A phenylalanine in a loop at the N terminus is the most distinctive residue of this site on the target, a bacterial DUF4426 domain-containing protein. Beside it runs a strand of mostly small residues. All structures and effects described here come from comparing computed models, and none has been measured.

Target sequence: MAFCNLAVSAHINGKEQPNKLYVHGSVLVYTMATEVNVSEAVPQGINSQILILNVTVKHVDGPMKGTCRPFEYVKEVNGRQYDQVTINIEGGQSSTVIVSYMG

Starting binder, a 91-residue minibinder: DDDDNIKILEPKPMLDKKPDPPILKIRLKVETKDGDEYNLLFFNIGTEEEIDNPDKWDLFNDFVKAITGHRLSKKDIKKLKKLLKEAVKKQ

Structure prediction before any mutation:
């Protein structure tokens, strides 16, 4: 059992130029060969301050070992461009995390 | 001896009753000693029974360290566990 089953954090490093949004997450996968990919949703939502990301989990048969698979998304942004990130997990939950700004 | 490197500001436990048995979630705001604040969201940390397993909290802290550079103390983990159990009892 893994407490990183679905965990996410997002922050903007406002101390450096270019400013970057970092989205870090962890998802439980059941084979070591399973592929995890992150992309921006198309279309985005109507609130321009919320970035919507899709996390695709493609099952690949292989050694059966439950593990916490990290994923990351990095995007150039302007200051406090986003205040929330919505994560859509393929075949799973959708959740929104508050973006931490570091200025 | 690095207990002051990170602290919990706003722990918010939540219970998702849709699954059977219900699952626990937690939203945290933490602050590092440099003054940086991080918002962490754990969508599924398991059932009430599963959070009694101390080995599972090592994985929780692996994520916290990956994001913030620091681990929560054992005292803070006990506080989170207590809050989660209280959230179950309130239902």
């Amino acid at each position: 059992m893994a407490f990183c089953n679905l965990a996410v954090s997002a922050h903007i490093n406002g101390k450096e130029q270019p400013n970057k949004l970092y989205v870090h997450g962890s998802v439980l996968v059941y084979t070591m060969a399973t592929e995890v990919n992150v992309s921006e949703a198309v279309p985005q939502g109507i609130n321009s301050q919320i970035l919507i990301l899709n996390v695709t989990v493609k099952h690949v048969d292989g050694p059966m070992k439950g593990t916490c698979r990290p994923f990351e998304y990095v995007k150039e942004v302007n200051g406090r461009q986003y205040d929330q990130v919505t994560i859509n997990i393929e075949g799973g939950q959708s959740s929104t995390v508050i973006v931490s700004y570091m200025g | 001896d690095d207990d002051d490197n990170i602290k919990i500001l706003e722990p918010k436990p939540m219970l998702d009753k849709k699954p059977d048995p219900p699952i626990l979630k937690i939203r945290l705001k933490v602050e590092t000693k440099d003054g940086d604040e991080y918002n962490l969201l754990f969508f599924n940390i398991g059932t009430e029974e599963e959070i009694d397993n101390p080995d599972k909290w090592d994985l929780f802290n692996d994520f916290v360290k990956a994001i913030t550079g620091h681990r929560l103390s054992k005292k803070d983990i006990k506080k989170l566990k207590k809050l989660l159990k209280e959230a179950v009892k309130k239902q």

The binder's strand 3 pairs with the target strand around L6 to S9, while its helix 2 lies over target F3, A7 and H24. Every substitution is in the binder, and each round is made from and compared with the best design so far.

## Round 1: D36M+L40F

Both positions are on strand 3. D36 forms a salt bridge with target K15 and packs against M102, while L40 grazes target V8 and S9. Predicted affinity decreases sharply, and no reliable complex emerges. Methionine cannot form the salt bridge and phenylalanine may crowd the paired strands, so either could be responsible.

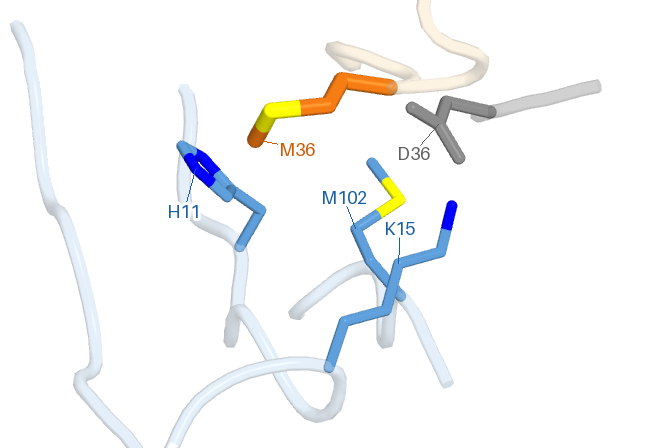
D36M near target H11, K15 and M102, with the old side chain gray, the new one orange and target residues blue. Each close-up shows one of several predicted models, with close polar atoms joined by dashes; the text goes by what most predictions agree on, which may be fewer bonds.

## Round 2: D36F+I51A

D36, the partner of target K15, changes along with I51, which rests on target F3 from helix 1. The pair comes out far behind in the prediction. The model cannot place the binder with confidence, perhaps because a charge pair and a hydrophobic contact are removed together.

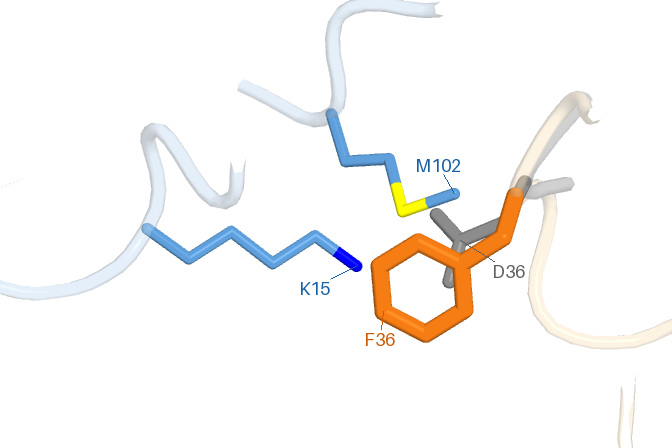
D36F superposed on the earlier pose, with target K15 and M102.

## Round 3: K56E+L59M+F63Y

On helix 2, K56 hydrogen-bonds to the backbone of target M1 and packs against F3. L59 brushes target M1, F3 and C68, and F63 covers target A7, V8, H24 and G25. The set is predicted to impair binding severely, leaving no dependable pose. Tyrosine's hydroxyl may be hard to accommodate on that close-packed patch, but its effect is not isolated.

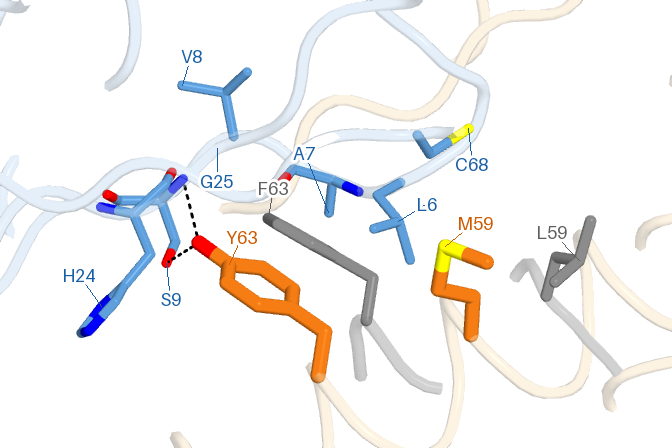
F63Y and L59M with target L6 to S9, H24, G25 and C68.

## Round 4: N39S+K56F

N39, on strand 3, hydrogen-bonds to target S9 and S100 and packs against I98, while K56 touches target M1 and F3. Predicted affinity is lower. Serine keeps the hydrogen bonds but no longer reaches target I98, and F56 finds no stable contact. Both losses plausibly contribute.

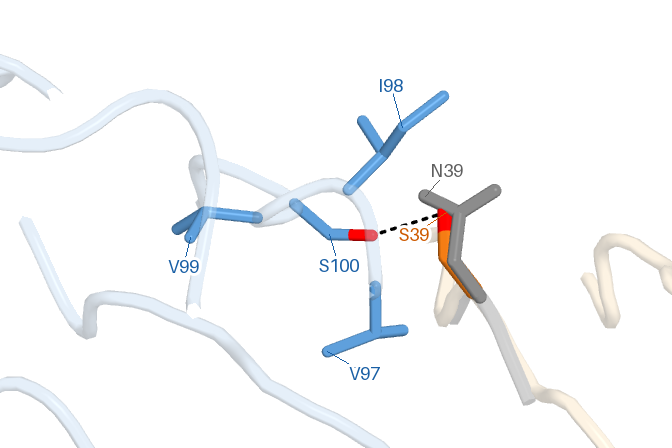
N39S beside target V97 to S100.

## Round 5: L40I+I45E+E50R

L40 lightly touches target V8 and S9, I45 on strand 3 packs against target F3, and E50 on helix 1 skims target M1 and F3. Predicted affinity increases, and all three substitutions are carried forward.

I40 grazes target A7 to S9, E45 still meets F3, and R50 skims M1 and A2. Binder F60 gains contact with target A7 as F42 loses it, and binder I67 leaves target S9. These shifts do not clearly explain the gain, though beta-branched isoleucine may steady the strand.

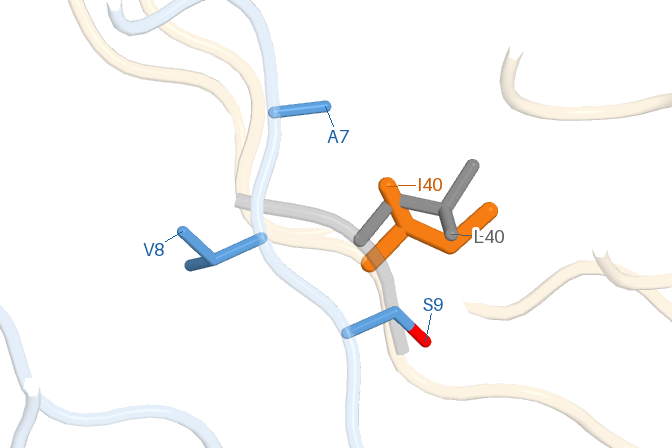
L40I beside target A7, V8 and S9.

## Round 6: D36N+E37T+F63L

D36 pairs with target K15, the backbone of E37 bonds to target S100, and F63 spans target A7 to S9, H24 and G25. The variant comes out behind in the prediction. T37 keeps the backbone bond, but N36 offers K15 only a neutral hydrogen bond, and L63 reaches just A7 and G25. The lost charge pair and reduced coverage are the likely costs.

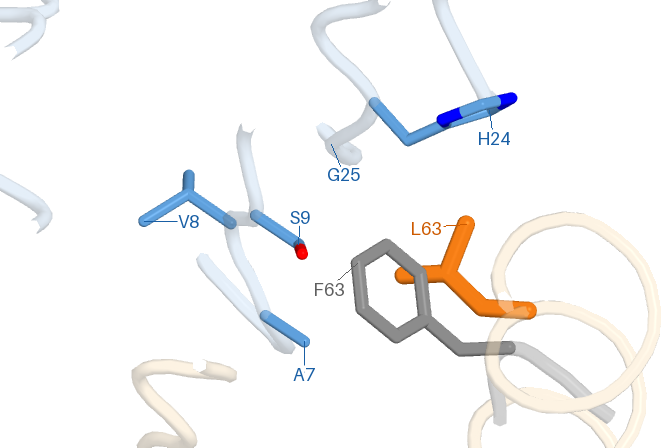
F63L with target A7 to S9, H24 and G25.

## Round 7: I23Y+D36P+F43L

I23, on strand 2, rests on target F3, and D36 pairs with target K15. F43, on strand 3, shares backbone hydrogen bonding with target L6 and packs against F3, N5, L6, V8 and S95. Predicted affinity is much lower, with no convincing complex. Proline is a strong suspect, since it removes the charge and can distort a strand, but the other changes may contribute.

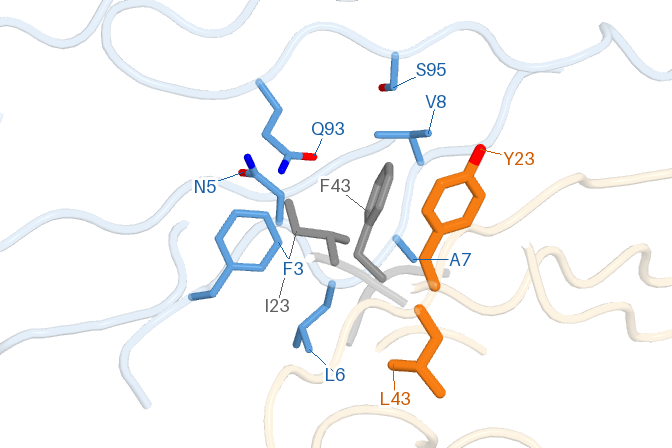
F43L and I23Y overlaid on the earlier pose, with target F3, N5 to V8, Q93 and S95.

## Round 8: D36Y+N39H

These substitutions replace the salt bridge partner of target K15 and the asparagine that contacts target S9, I98 and S100. They are predicted to impair binding greatly, and the pose becomes uncertain. Histidine may be too bulky beside the target's strands. Every variant lacking D36 has also fallen behind, although always with other substitutions present.

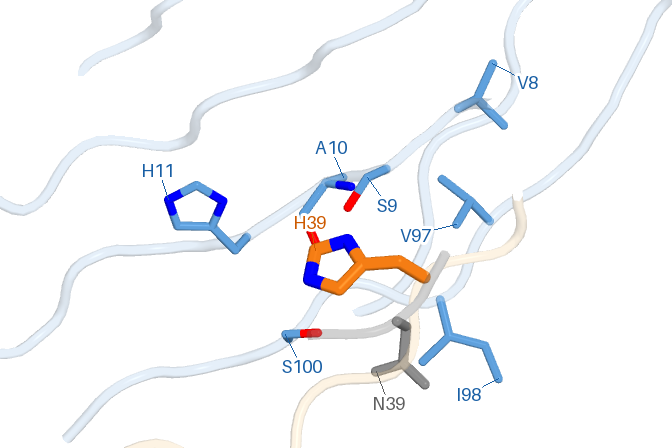
N39H superposed on the earlier pose, with target V8 to H11, V97, I98 and S100.

## Round 9: E37L+I40E+E45I

Along strand 3, E37 bonds to target S100 through its backbone, I40 grazes target A7 to S9, and E45 packs against target F3. Predicted affinity decreases steeply, and the binder has no trustworthy placement. Position 45 merely regains its starting residue, so a likelier cause is a charge at position 40, close to the paired strands. E37L cannot be excluded.

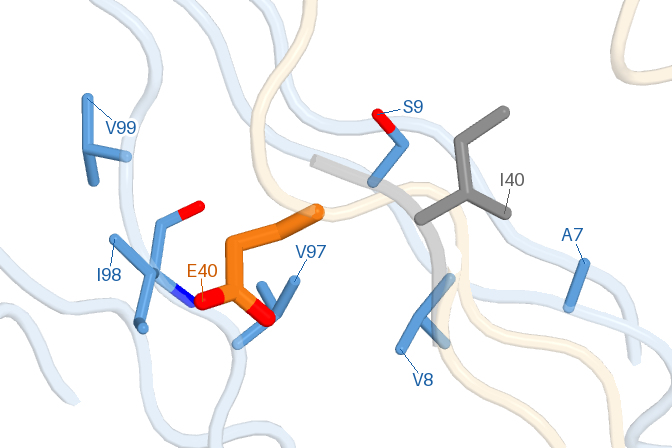
I40E overlaid on the earlier pose, with target A7 to S9 and V97 to V99.

## Round 10: N44G+I67A

N44, on strand 3, has no lasting contact with the target, while I67 on helix 2 packs against target H24. The pair comes out ahead in the prediction and becomes the best design so far.

A67 still meets H24, and G44 lightly touches target F3 and N5. Binder F43 adds backbone pairing with target N5, R27 regains a hydrogen bond to the backbone of target T96, and F42 takes over target A7 from F60. Trimming two side chains may let the binder settle closer, though neither can be credited alone.

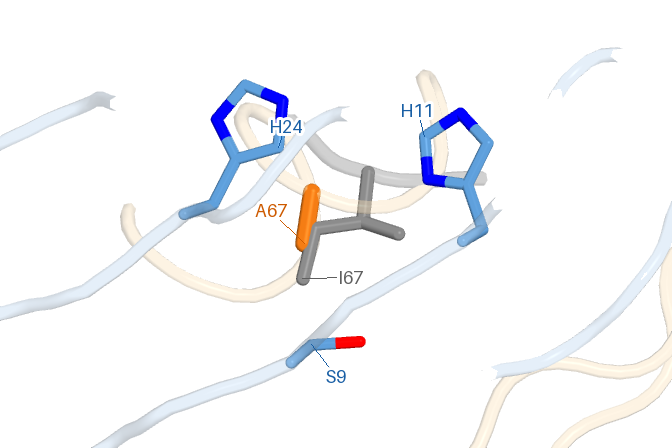
I67A near target S9, H11 and H24.

## Round 11: F42M+A66F

F42, on strand 3, packs against target A7, and A66 on helix 2 just reaches target H24. Predicted affinity is essentially unchanged, and neither substitution is kept. M42 contacts target F3 and A7, and F66 contacts target H24, P70 and F71. The added packing may be offset by the loss of binder R27's bond to target T96.

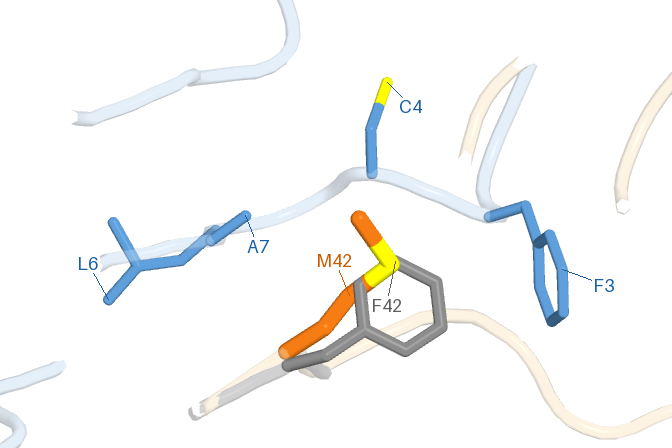
F42M with target F3, C4, L6 and A7.

## Round 12: R50K+A67Y

R50 grazes target A2, and A67 sits against target H24. Predicted affinity is far lower.

K50 skims target F3, while Y67 hydrogen-bonds to target S9, A10, H11 and Y22 and packs against S9, H11 and H24. However, binder Y38 loses target H11, F42 loses A7, and F43 loses its backbone pairing with N5. The large ring probably makes its own contacts at the expense of the wider fit.

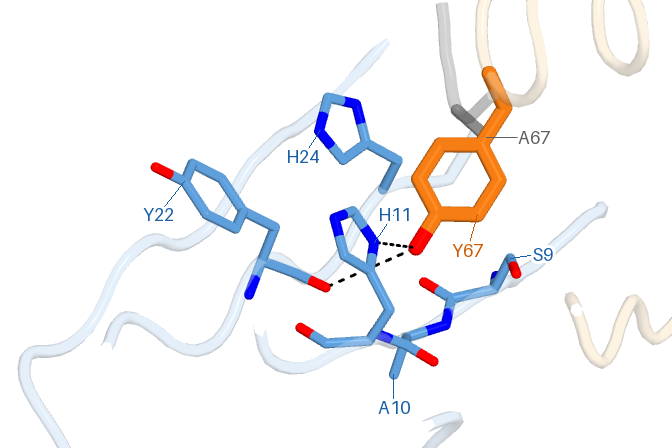
A67Y among target S9 to H11, Y22 and H24.

## Round 13: F43I+K56E

F43 pairs with the backbone of target N5 and L6 and packs against L6 and S95, while K56 lies on target A2 and F3. The combination is predicted to improve binding, and both substitutions are carried forward.

I43 gives up S95 but keeps the pairing and the L6 contact. E56 packs against target M1 to F3 and hydrogen-bonds to the backbone of A2. Binder I40 now packs against target S9 and F60 against F3, while A67 eases away from H24. Isoleucine suits a strand, and glutamate may suit the positively charged N terminus. K56E also appeared in round 3, so that loss probably reflects its companions or the earlier background.

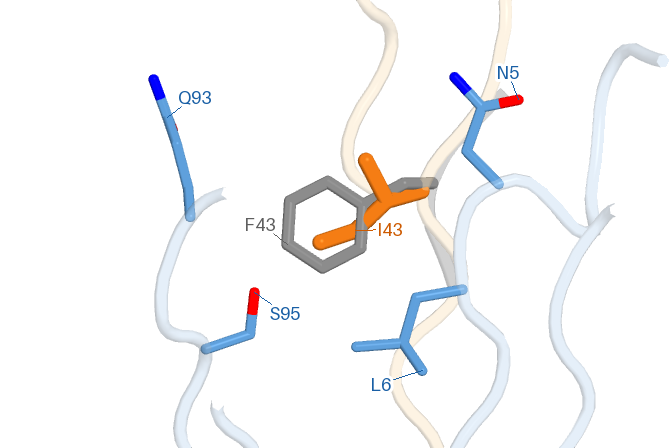
F43I with target N5, L6, Q93 and S95.

## Round 14: I23Y+A67T

I23 now only brushes target N5, and A67 lightly touches target S9, H11 and H24. Predicted affinity decreases. Y23 grazes target N5 and Q93, T67 grazes S9 and H24, and binder E45 gains backbone pairing with target A2. The contacts offer no clear explanation, though a cost for extra bulk at position 67 would agree with rounds 10 and 12.

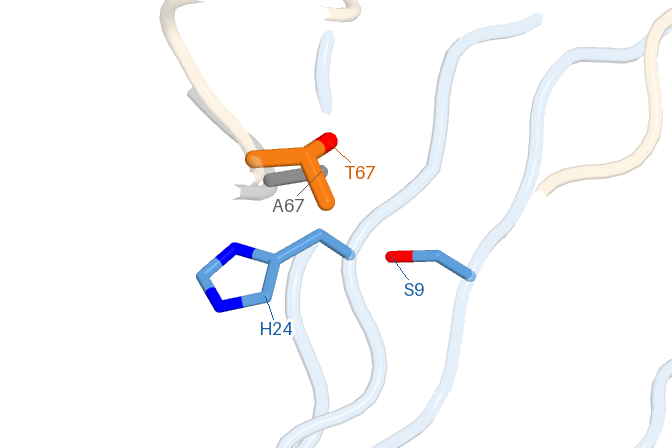
A67T near target S9 and H24.

## Round 15: I26L+E37T+I43V

I26, on strand 2, packs against target F3. E37 bonds to target S100, and I43 pairs with target N5 and L6. The variant comes out about level in the prediction and is not kept. L26 loses F3, while T37 and V43 preserve their predecessors' contacts. Positions 37 and 43 work largely through the backbone, which may explain why they accept these strand-favoring residues.

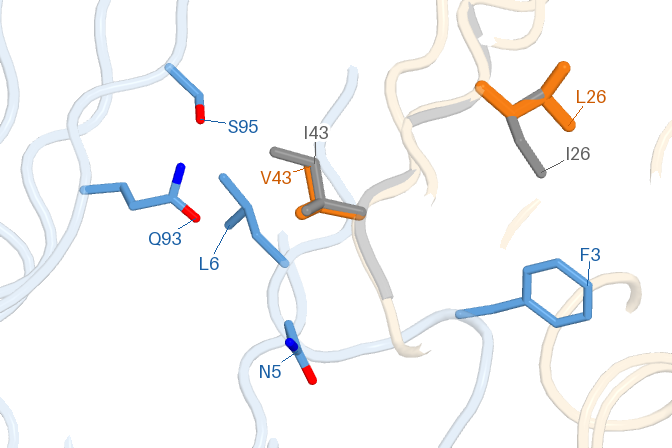
I43V and I26L with target F3, N5, L6, Q93 and S95.

## Round 16: E56V+A67V+L84P

E56 contacts target M1 to F3, A67 skims target S9, H11 and H24, and L84 on helix 3 packs against target F3. The set is predicted to impair binding.

V56 keeps only F3, P84 loses contact, and V67 packs against S9 and H24. Binder F63 gains target S9 as I40 loses it, and F60 leaves target F3. A weaker hold on the N-terminal loop is a plausible cause, and proline may also disrupt helix 3.

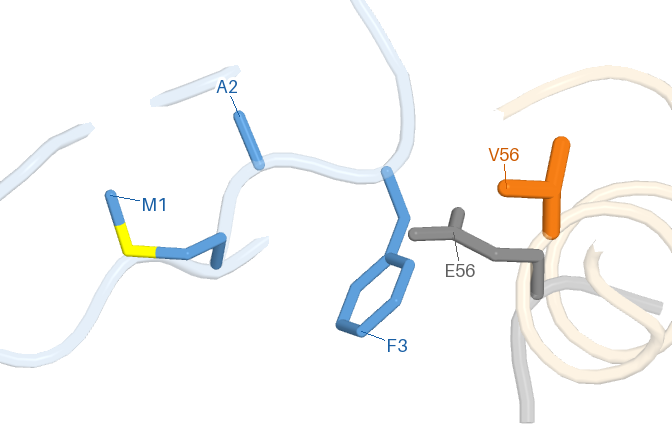
E56V with target M1, A2 and F3.

## The final design

The best design overall comes from round 13 and carries L40I+F43I+N44G+I45E+E50R+K56E+I67A. Its interface is modelled with confidence, and its predicted affinity is much higher than that of the starting binder.

Final sequence: DDDDNIKILEPKPMLDKKPDPPILKIRLKVETKDGDEYNILFIGEGTEERIDNPDEWDLFNDFVKAATGHRLSKKDIKKLKKLLKEAVKKQ

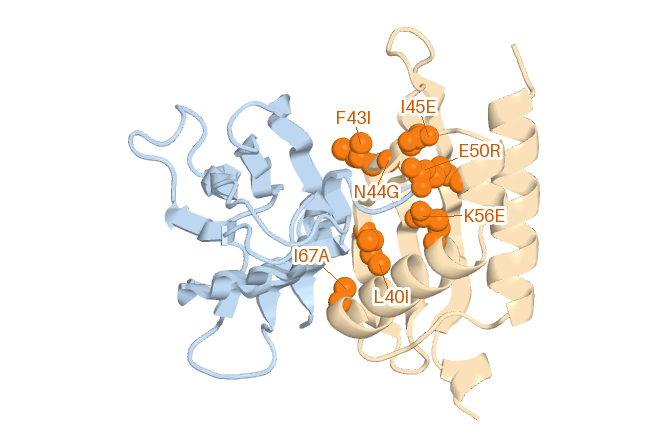
The final complex, with the target pale blue, the binder pale orange and side chains that differ from the start as orange spheres.

## What the target wants

The predictions favor a binder strand, here positions 37 to 45, whose backbone bonds to target M1, N5, L6, V8, S9 and S100. Beta-branched hydrophobic residues suit positions 40 and 43. At one end of the strand, the models favor aspartate at 36 for target K15, with Y38 against target H11 and M102 and asparagine at 39 reaching I98 and S100.

At the other end, target F3 is surrounded by hydrophobic binder residues I26, F42, W57, F60 and L84, while E56 and R50 contact target M1 and A2. On helix 2, the preferred arrangement is phenylalanine at 63, covering target A7, V8 and H24 to S26, with a small alanine at 67.

The predictions argue against removing the charge at 36, placing a charge or ring at 40, replacing F63 or enlarging residue 67. Because substitutions were always tested in groups, these preferences remain inferences. Extra contacts at one position do not appear to help when they cost hydrogen bonds elsewhere.